Interviewer: The target is a four-helix bundle protein from Sandaracinus amylolyticus, and the binder is a nanobody.

The target sequence is MSGNEGVLDVEVVAERAVARLGENAERLRTRSRWLADQVERAAGSLLLNLGEQRHNARGNRRLRLETAAGSASELRSALRFARLYRHLDAAVCEEIDRDLDRVLAMIWRMRRRCGA

The starting nanobody is QVQLVESGGGSVQAGGSLRLSCAASGSISSFYSLGWFRQAPGKEREGVAALLRRTGGTYYANSVKGRFTVSLDNAKNTVYLQMNSLKPEDTALYYCAATSRVSIYWFRPEAYDYWGQGTQVTVSA

Structure prediction before any mutation:
Amino acid sequence: MSGNEGVLDVEVVAERAVARLGENAERLRTRSRWLADQVERAAGSLLLNLGEQRHNARGNRRLRLETAAGSASELRSALRFARLYRHLDAAVCEEIDRDLDRVLAMIWRMRRRCGA
Amino acid sequence: QVQLVESGGGSVQAGGSLRLSCAASGSISSFYSLGWFRQAPGKEREGVAALLRRTGGTYYANSVKGRFTVSLDNAKNTVYLQMNSLKPEDTALYYCAATSRVSIYWFRPEAYDYWGQGTQVTVSA
């Protein structure tokens, strides 16, 4: 019996990224309330759409995945801003960015398997 | 409507342990975050621990890392806070909280929609 090679669930990787943002959220908010609000909105959208896509018909599932990818990309842009203006430590931004990059790669694969 | 009821508080000497329980009267399956907060006299309510229900991820305030552990028993709809190596500064009224809203501010009281009435923890020197 061959074992199933487990691929990390996209929701697990996304939640890990959002959790790291949460650990730094008050620091970010103190330095830029506007950016912190954008990060909260995008993080919420990312997790919500990844959670909902598994309950939708094929067309809506694809839309949910596209929205999640947009939210992940938006978070990466916010992290570049936070790093540029030293709102968060560069190492923290890089760690979160790596997880978001993995999320985008996973979403891309899921979208290809979401046949139309 | 979900009701949250804390129990397990009490008095203990410094270095001791207590286990708090938070029983939910309804389903917790729709919640995003379950949290423990505390409020000492004259202070603001502060976050202590959070559990992200879907993945089971756990997060702690720096002041309690390594000493406190949050866990969930899905079968009993009960959240636990195991508190070890207790210190006098841990003396506070402890609250269980829950929310279905996604937030990166899970240690802020404003992120939570449902609250228990609290259980007192007193740690003597």

Where do they meet?

Designer: On a helical surface mixing charged and nonpolar side chains. All structures and outcomes here are computed, with no experimental backing. Numbering runs sequentially along each chain, without an antibody scheme. Each candidate edits the incumbent, the best binder so far.

Interviewer: Binder Arg54, in CDR2, forms a salt bridge with target Glu11. With Arg54Lys, would the binder hold on more firmly?

Designer: No, about as firmly, by prediction, so the incumbent stays. Lysine keeps the bridge, suggesting either positive side chain serves.

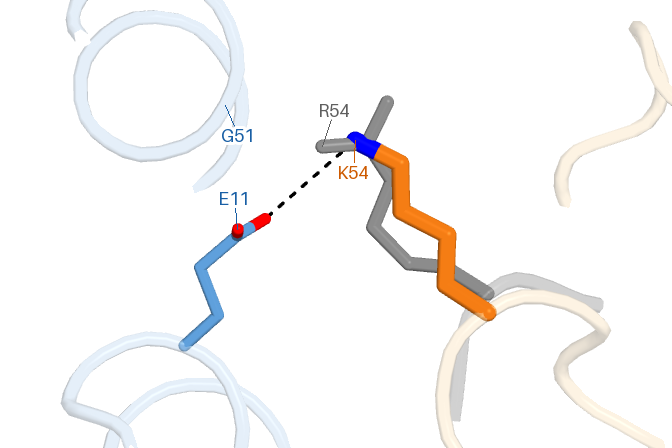
Arg54Lys near target Glu11, with the old side chain gray, the new one orange and target residues blue. In every panel, a dashed line is a polar contact in that particular model; a bond that most other predictions lack is treated as absent in the text.

Interviewer: Binder Trp106, in CDR3, rests against target Val18 and Ala19. Would Trp106His be preferred?

Designer: No, the incumbent is predicted to bind better. Histidine only grazes Ala19, probably being too small and polar to cover this patch.

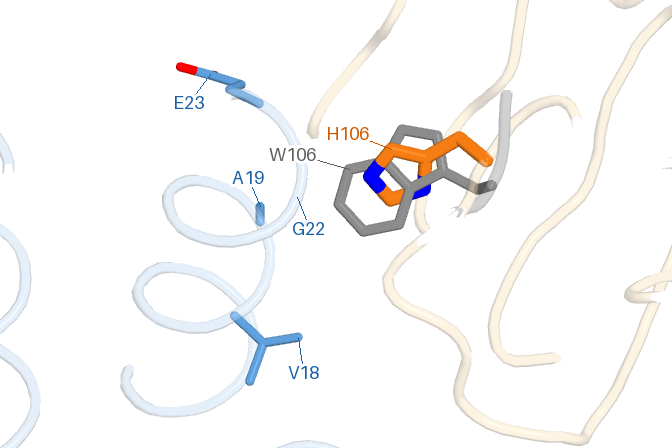
Trp106His beside target Val18 and Ala19.

Interviewer: Binder Tyr105, next door, touches target Ala25 and Glu40. Is Tyr105Phe favourable or unfavourable?

Designer: Favourable in the prediction, and it becomes the incumbent. The ring adds target Glu26 and Arg29 to its contacts, perhaps settling better without the hydroxyl. Elsewhere, binder Tyr59 and Ile104 reach target Glu23 and Val39 respectively, while binder Thr55 loses its hydrogen bond to target Glu15.

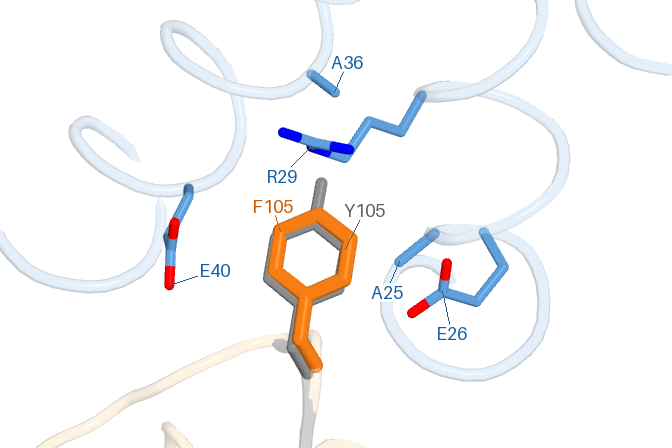
Tyr105Phe among target Ala25, Glu26, Arg29 and Glu40.

Interviewer: Binder Trp106 now lies over target Ala19 and Gly22. If we make Trp106Ile, do we lose affinity?

Designer: Yes, predicted affinity falls. Isoleucine finds no lasting contact, the binder shifts, and its Ser103 loses a hydrogen bond to target Glu40. Being hydrophobic is apparently not enough here.

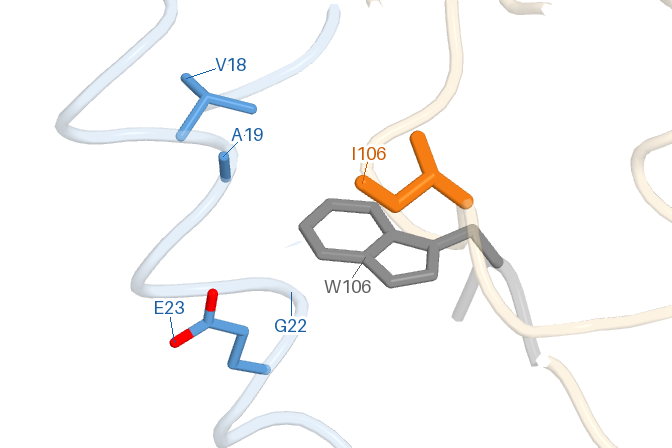
Trp106Ile beside target Ala19 and Gly22.

Interviewer: Binder Phe105 spans target Ala25, Glu26, Arg29 and Glu40. With Phe105Leu, is the complex more or less stable?

Designer: Less stable, as modelled. Leucine retains only Glu40, the binder moves, and its Arg54 loses the bridge to target Glu11. Leucine probably lacks the ring's reach.

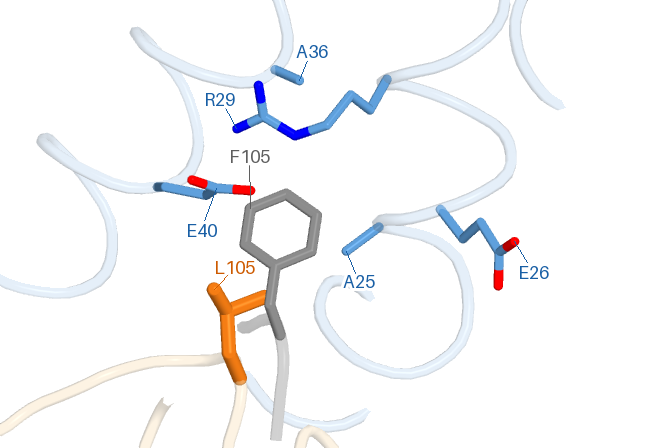
Phe105Leu among target Ala25, Glu26, Arg29 and Glu40.

Interviewer: Binder Thr55, in CDR2, leans on target Glu15. Is Thr55Val worth it?

Designer: Probably, yes. A gain in binding is predicted, making this the incumbent. Valine still touches Glu15, and binder Ile104 loses target Val39, so the contacts don't explain the gain. With threonine's hydrogen bond already gone, a methyl may be easier to bury than a hydroxyl.

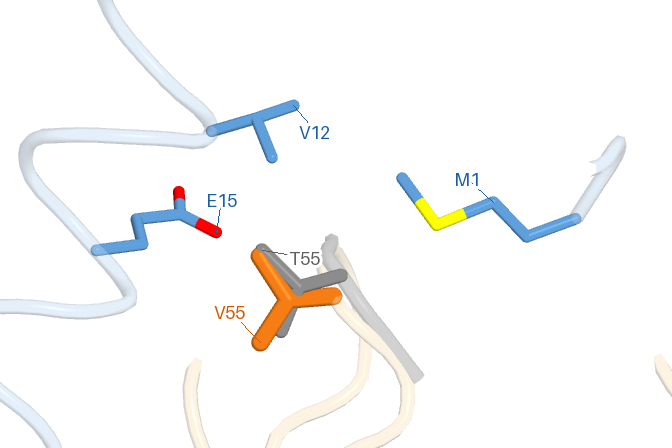
Thr55Val near target Val12 and Glu15.

Interviewer: Binder Ile104, in CDR3, sits against target Gly22, Ala25 and Glu40. Would Ile104Phe give a firmer hold?

Designer: No, a far weaker one is predicted. Yet phenylalanine adds target Val18, Leu21, Val39 and Ala43, plus a backbone hydrogen bond to Glu40. Those contacts don't account for the loss, though the ring may crowd the space between helices.

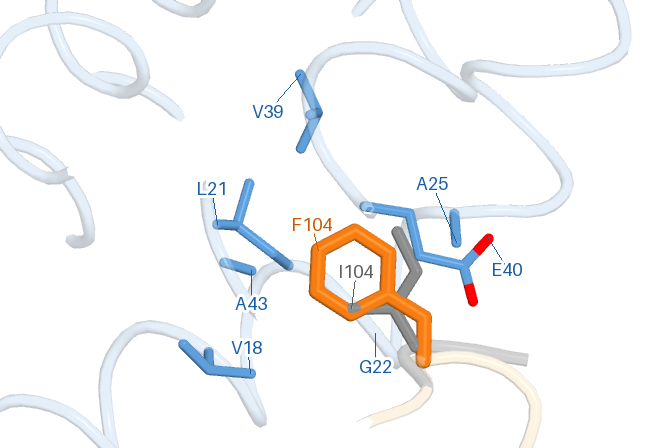
Ile104Phe among target Val18, Gly22, Ala25, Val39 and Glu40.

Interviewer: Binder Arg54 pairs with target Glu11 and touches Glu15. Would Arg54Ile be preferred over the incumbent?

Designer: No, the incumbent is expected to bind better. Isoleucine keeps the Glu15 contact but loses the salt bridge. Since lysine is tolerated, positive charge seems to be what matters.

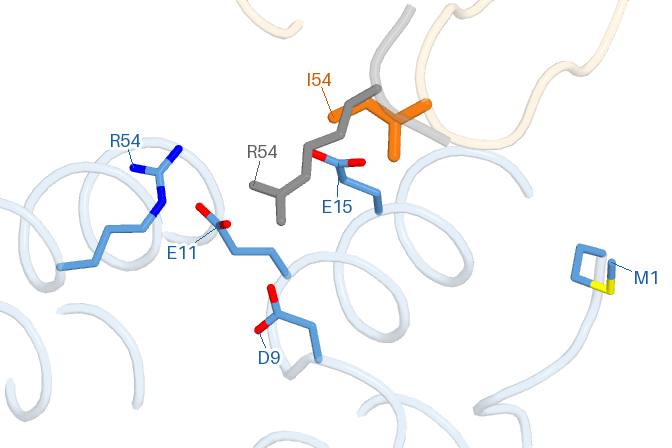
Arg54Ile near target Glu11 and Glu15.

Interviewer: Binder Gly57, in CDR2, has no consistent contact with the target. Is Gly57Tyr favourable or unfavourable?

Designer: Strongly favourable, by prediction, and it becomes the incumbent. Tyrosine lies against target Arg16 and Ala19, probably covering surface that glycine leaves bare. Binder Tyr59 also gains a hydrogen bond to target Glu23, and binder Tyr32 meets target Glu15.

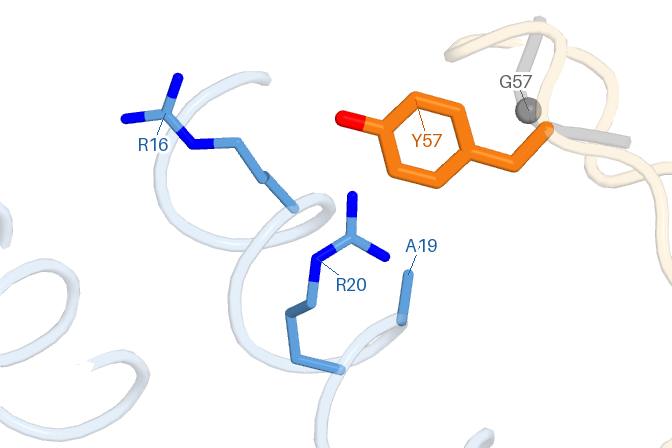
Gly57Tyr beside target Arg16, Ala19 and Arg20.

Interviewer: Binder Trp106 now covers target Ala19, Gly22 and Glu23. Does Trp106Tyr cost affinity?

Designer: Yes, predicted affinity falls sharply. Tyrosine touches Gly22 and hydrogen-bonds to the Ala19 backbone, but loses Glu23, and binder Tyr59's hydrogen bond there goes too. Taken with histidine and isoleucine, this suggests the patch needs tryptophan's broad double ring.

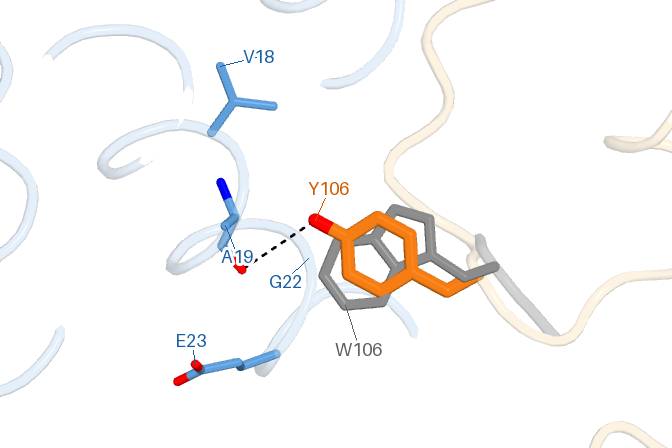
Trp106Tyr beside target Ala19, Gly22 and Glu23.

Interviewer: Binder Phe105 still contacts target Ala25, Glu26, Arg29 and Glu40. Would Phe105Leu in this incumbent make the complex more or less stable?

Designer: Much less stable, as computed. Again only Glu40 remains in contact, so the improved CDR2 apparently cannot make up for the missing ring.

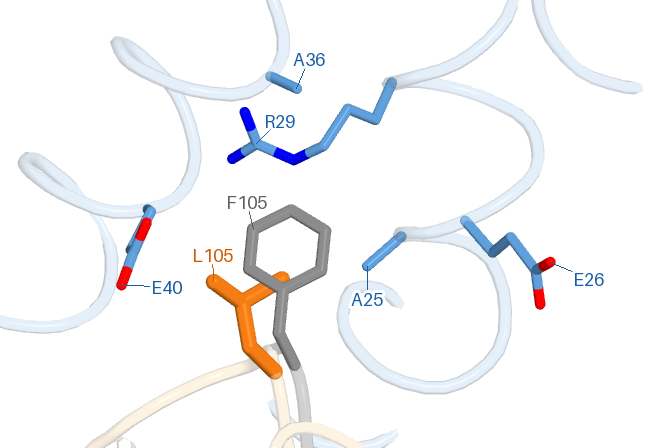
Phe105Leu with target Ala25, Glu26, Arg29 and Glu40.

Interviewer: Binder Tyr57 rests on target Arg16 and Ala19. Is Tyr57His worth making?

Designer: Probably not; binding is predicted to fall. Histidine loses Arg16 and merely brushes Ala19, likely because its smaller ring covers less of the helix.

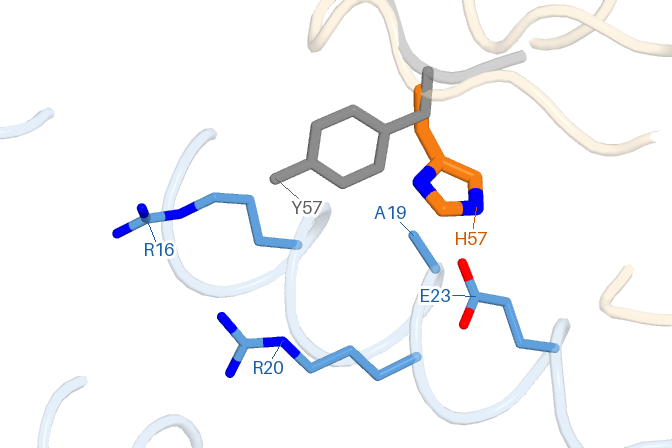
Tyr57His beside target Arg16 and Ala19.

Interviewer: Binder Tyr59, in CDR2, touches target Glu23 and hydrogen-bonds to it. Would Tyr59Leu hold on more firmly?

Designer: No, far less firmly in the prediction. Leucine cannot make that bond and scarcely reaches Glu23. Binder Tyr57 takes over the bond but leaves target Arg16, while binder Tyr32 and Trp106 lose contacts too. Tyr59 may therefore help position its neighbours.

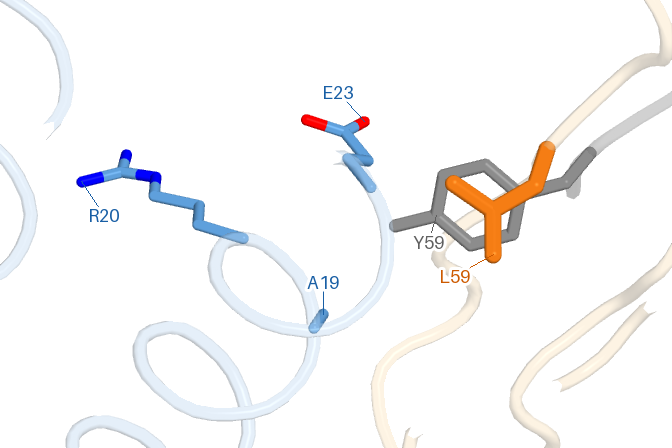
Tyr59Leu near target Ala19, Arg20 and Glu23.

Interviewer: Binder Ser103, in CDR3, hydrogen-bonds to target Glu40. Would the Ser103Pro candidate be preferred?

Designer: No, the incumbent is predicted to bind far better. The candidate has no reliable placement, so its contacts are unknown. Proline removes the hydrogen-bond donors and restricts the backbone, and either could upset the loop.

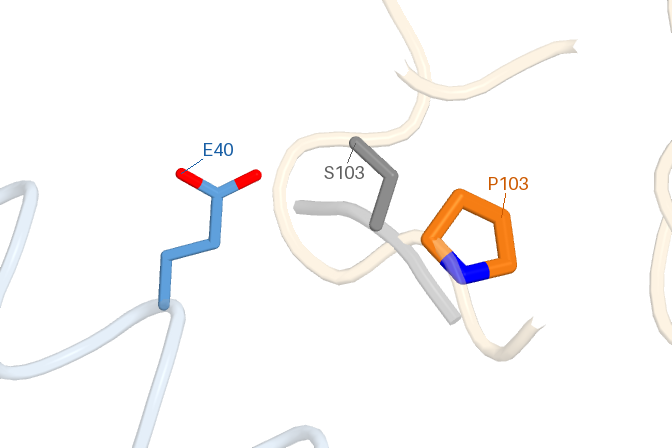
Ser103Pro near target Glu40.

Interviewer: Back at binder Phe105, against target Ala25, Glu26, Arg29 and Glu40, is Phe105Ala favourable or unfavourable?

Designer: Strongly unfavourable, as modelled. No trustworthy bound arrangement emerges. A lone methyl presumably leaves the ring's space empty, consistent with the leucine results.

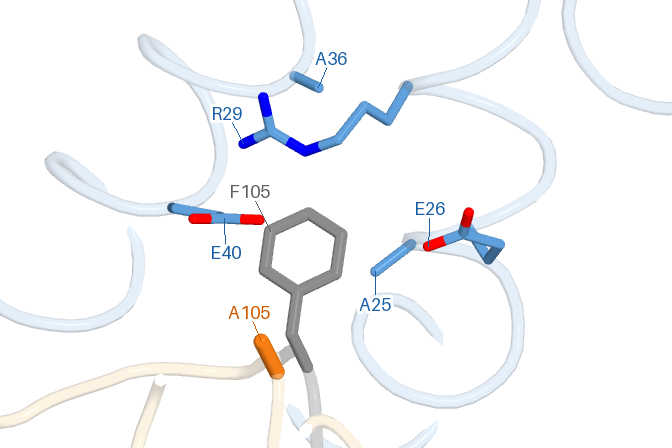
Phe105Ala among target Ala25, Glu26, Arg29 and Glu40.

Interviewer: Binder Tyr32, in CDR1, touches target Glu15. If we make Tyr32Asp, do we lose affinity?

Designer: Yes, a large loss is predicted, and where this candidate sits is uncertain. Aspartate removes the ring and would put negative charge near Glu15, so lost packing and repulsion are both plausible.

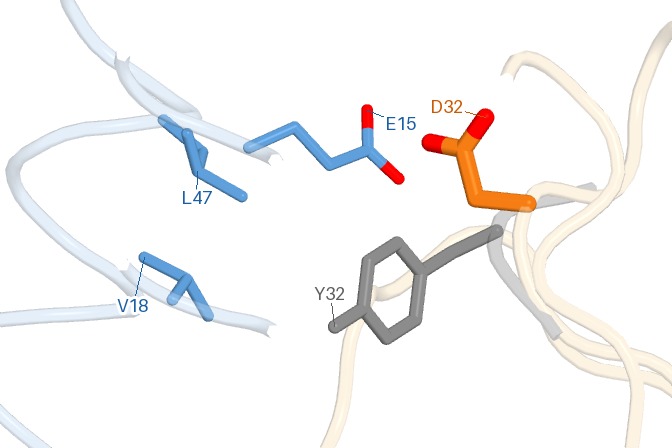
Tyr32Asp laid onto the earlier design's pose, with target Glu15, Val18 and Leu47.

Interviewer: Which design is best overall?

Designer: The one carrying Tyr105Phe, Thr55Val and Gly57Tyr. It is predicted to bind far better than the start, with a confidently modelled interface.

Its sequence is QVQLVESGGGSVQAGGSLRLSCAASGSISSFYSLGWFRQAPGKEREGVAALLRRVGYTYYANSVKGRFTVSLDNAKNTVYLQMNSLKPEDTALYYCAATSRVSIFWFRPEAYDYWGQGTQVTVSA

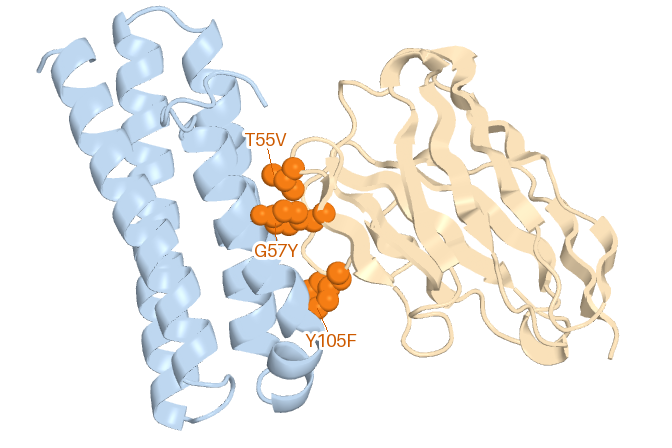
The whole final complex, target pale blue and binder pale orange, with side chains that differ from the start as orange spheres.

Interviewer: What does this target want from a binder?

Designer: The predictions favor broad rings lying over the helices' small residues. In CDR3, that means Phe105 over target Ala25 and Trp106 over target Ala19 and Gly22, alongside a compact Ile104 and a Ser103 that hydrogen-bonds to target Glu40.

In CDR2, they favor positive charge at 54 for target Glu11, valine at 55 against target Glu15, tyrosine at 57 across target Arg16 and Ala19, and tyrosine at 59 bonding to target Glu23.

They disfavor shrinking the binder's interface rings, phenylalanine at 104, proline at 103 and aspartate at 32. Extra contacts alone do not guarantee better predicted binding: a new ring helps at 57, where there seems to be room, and hurts at 104, where isoleucine already makes contact.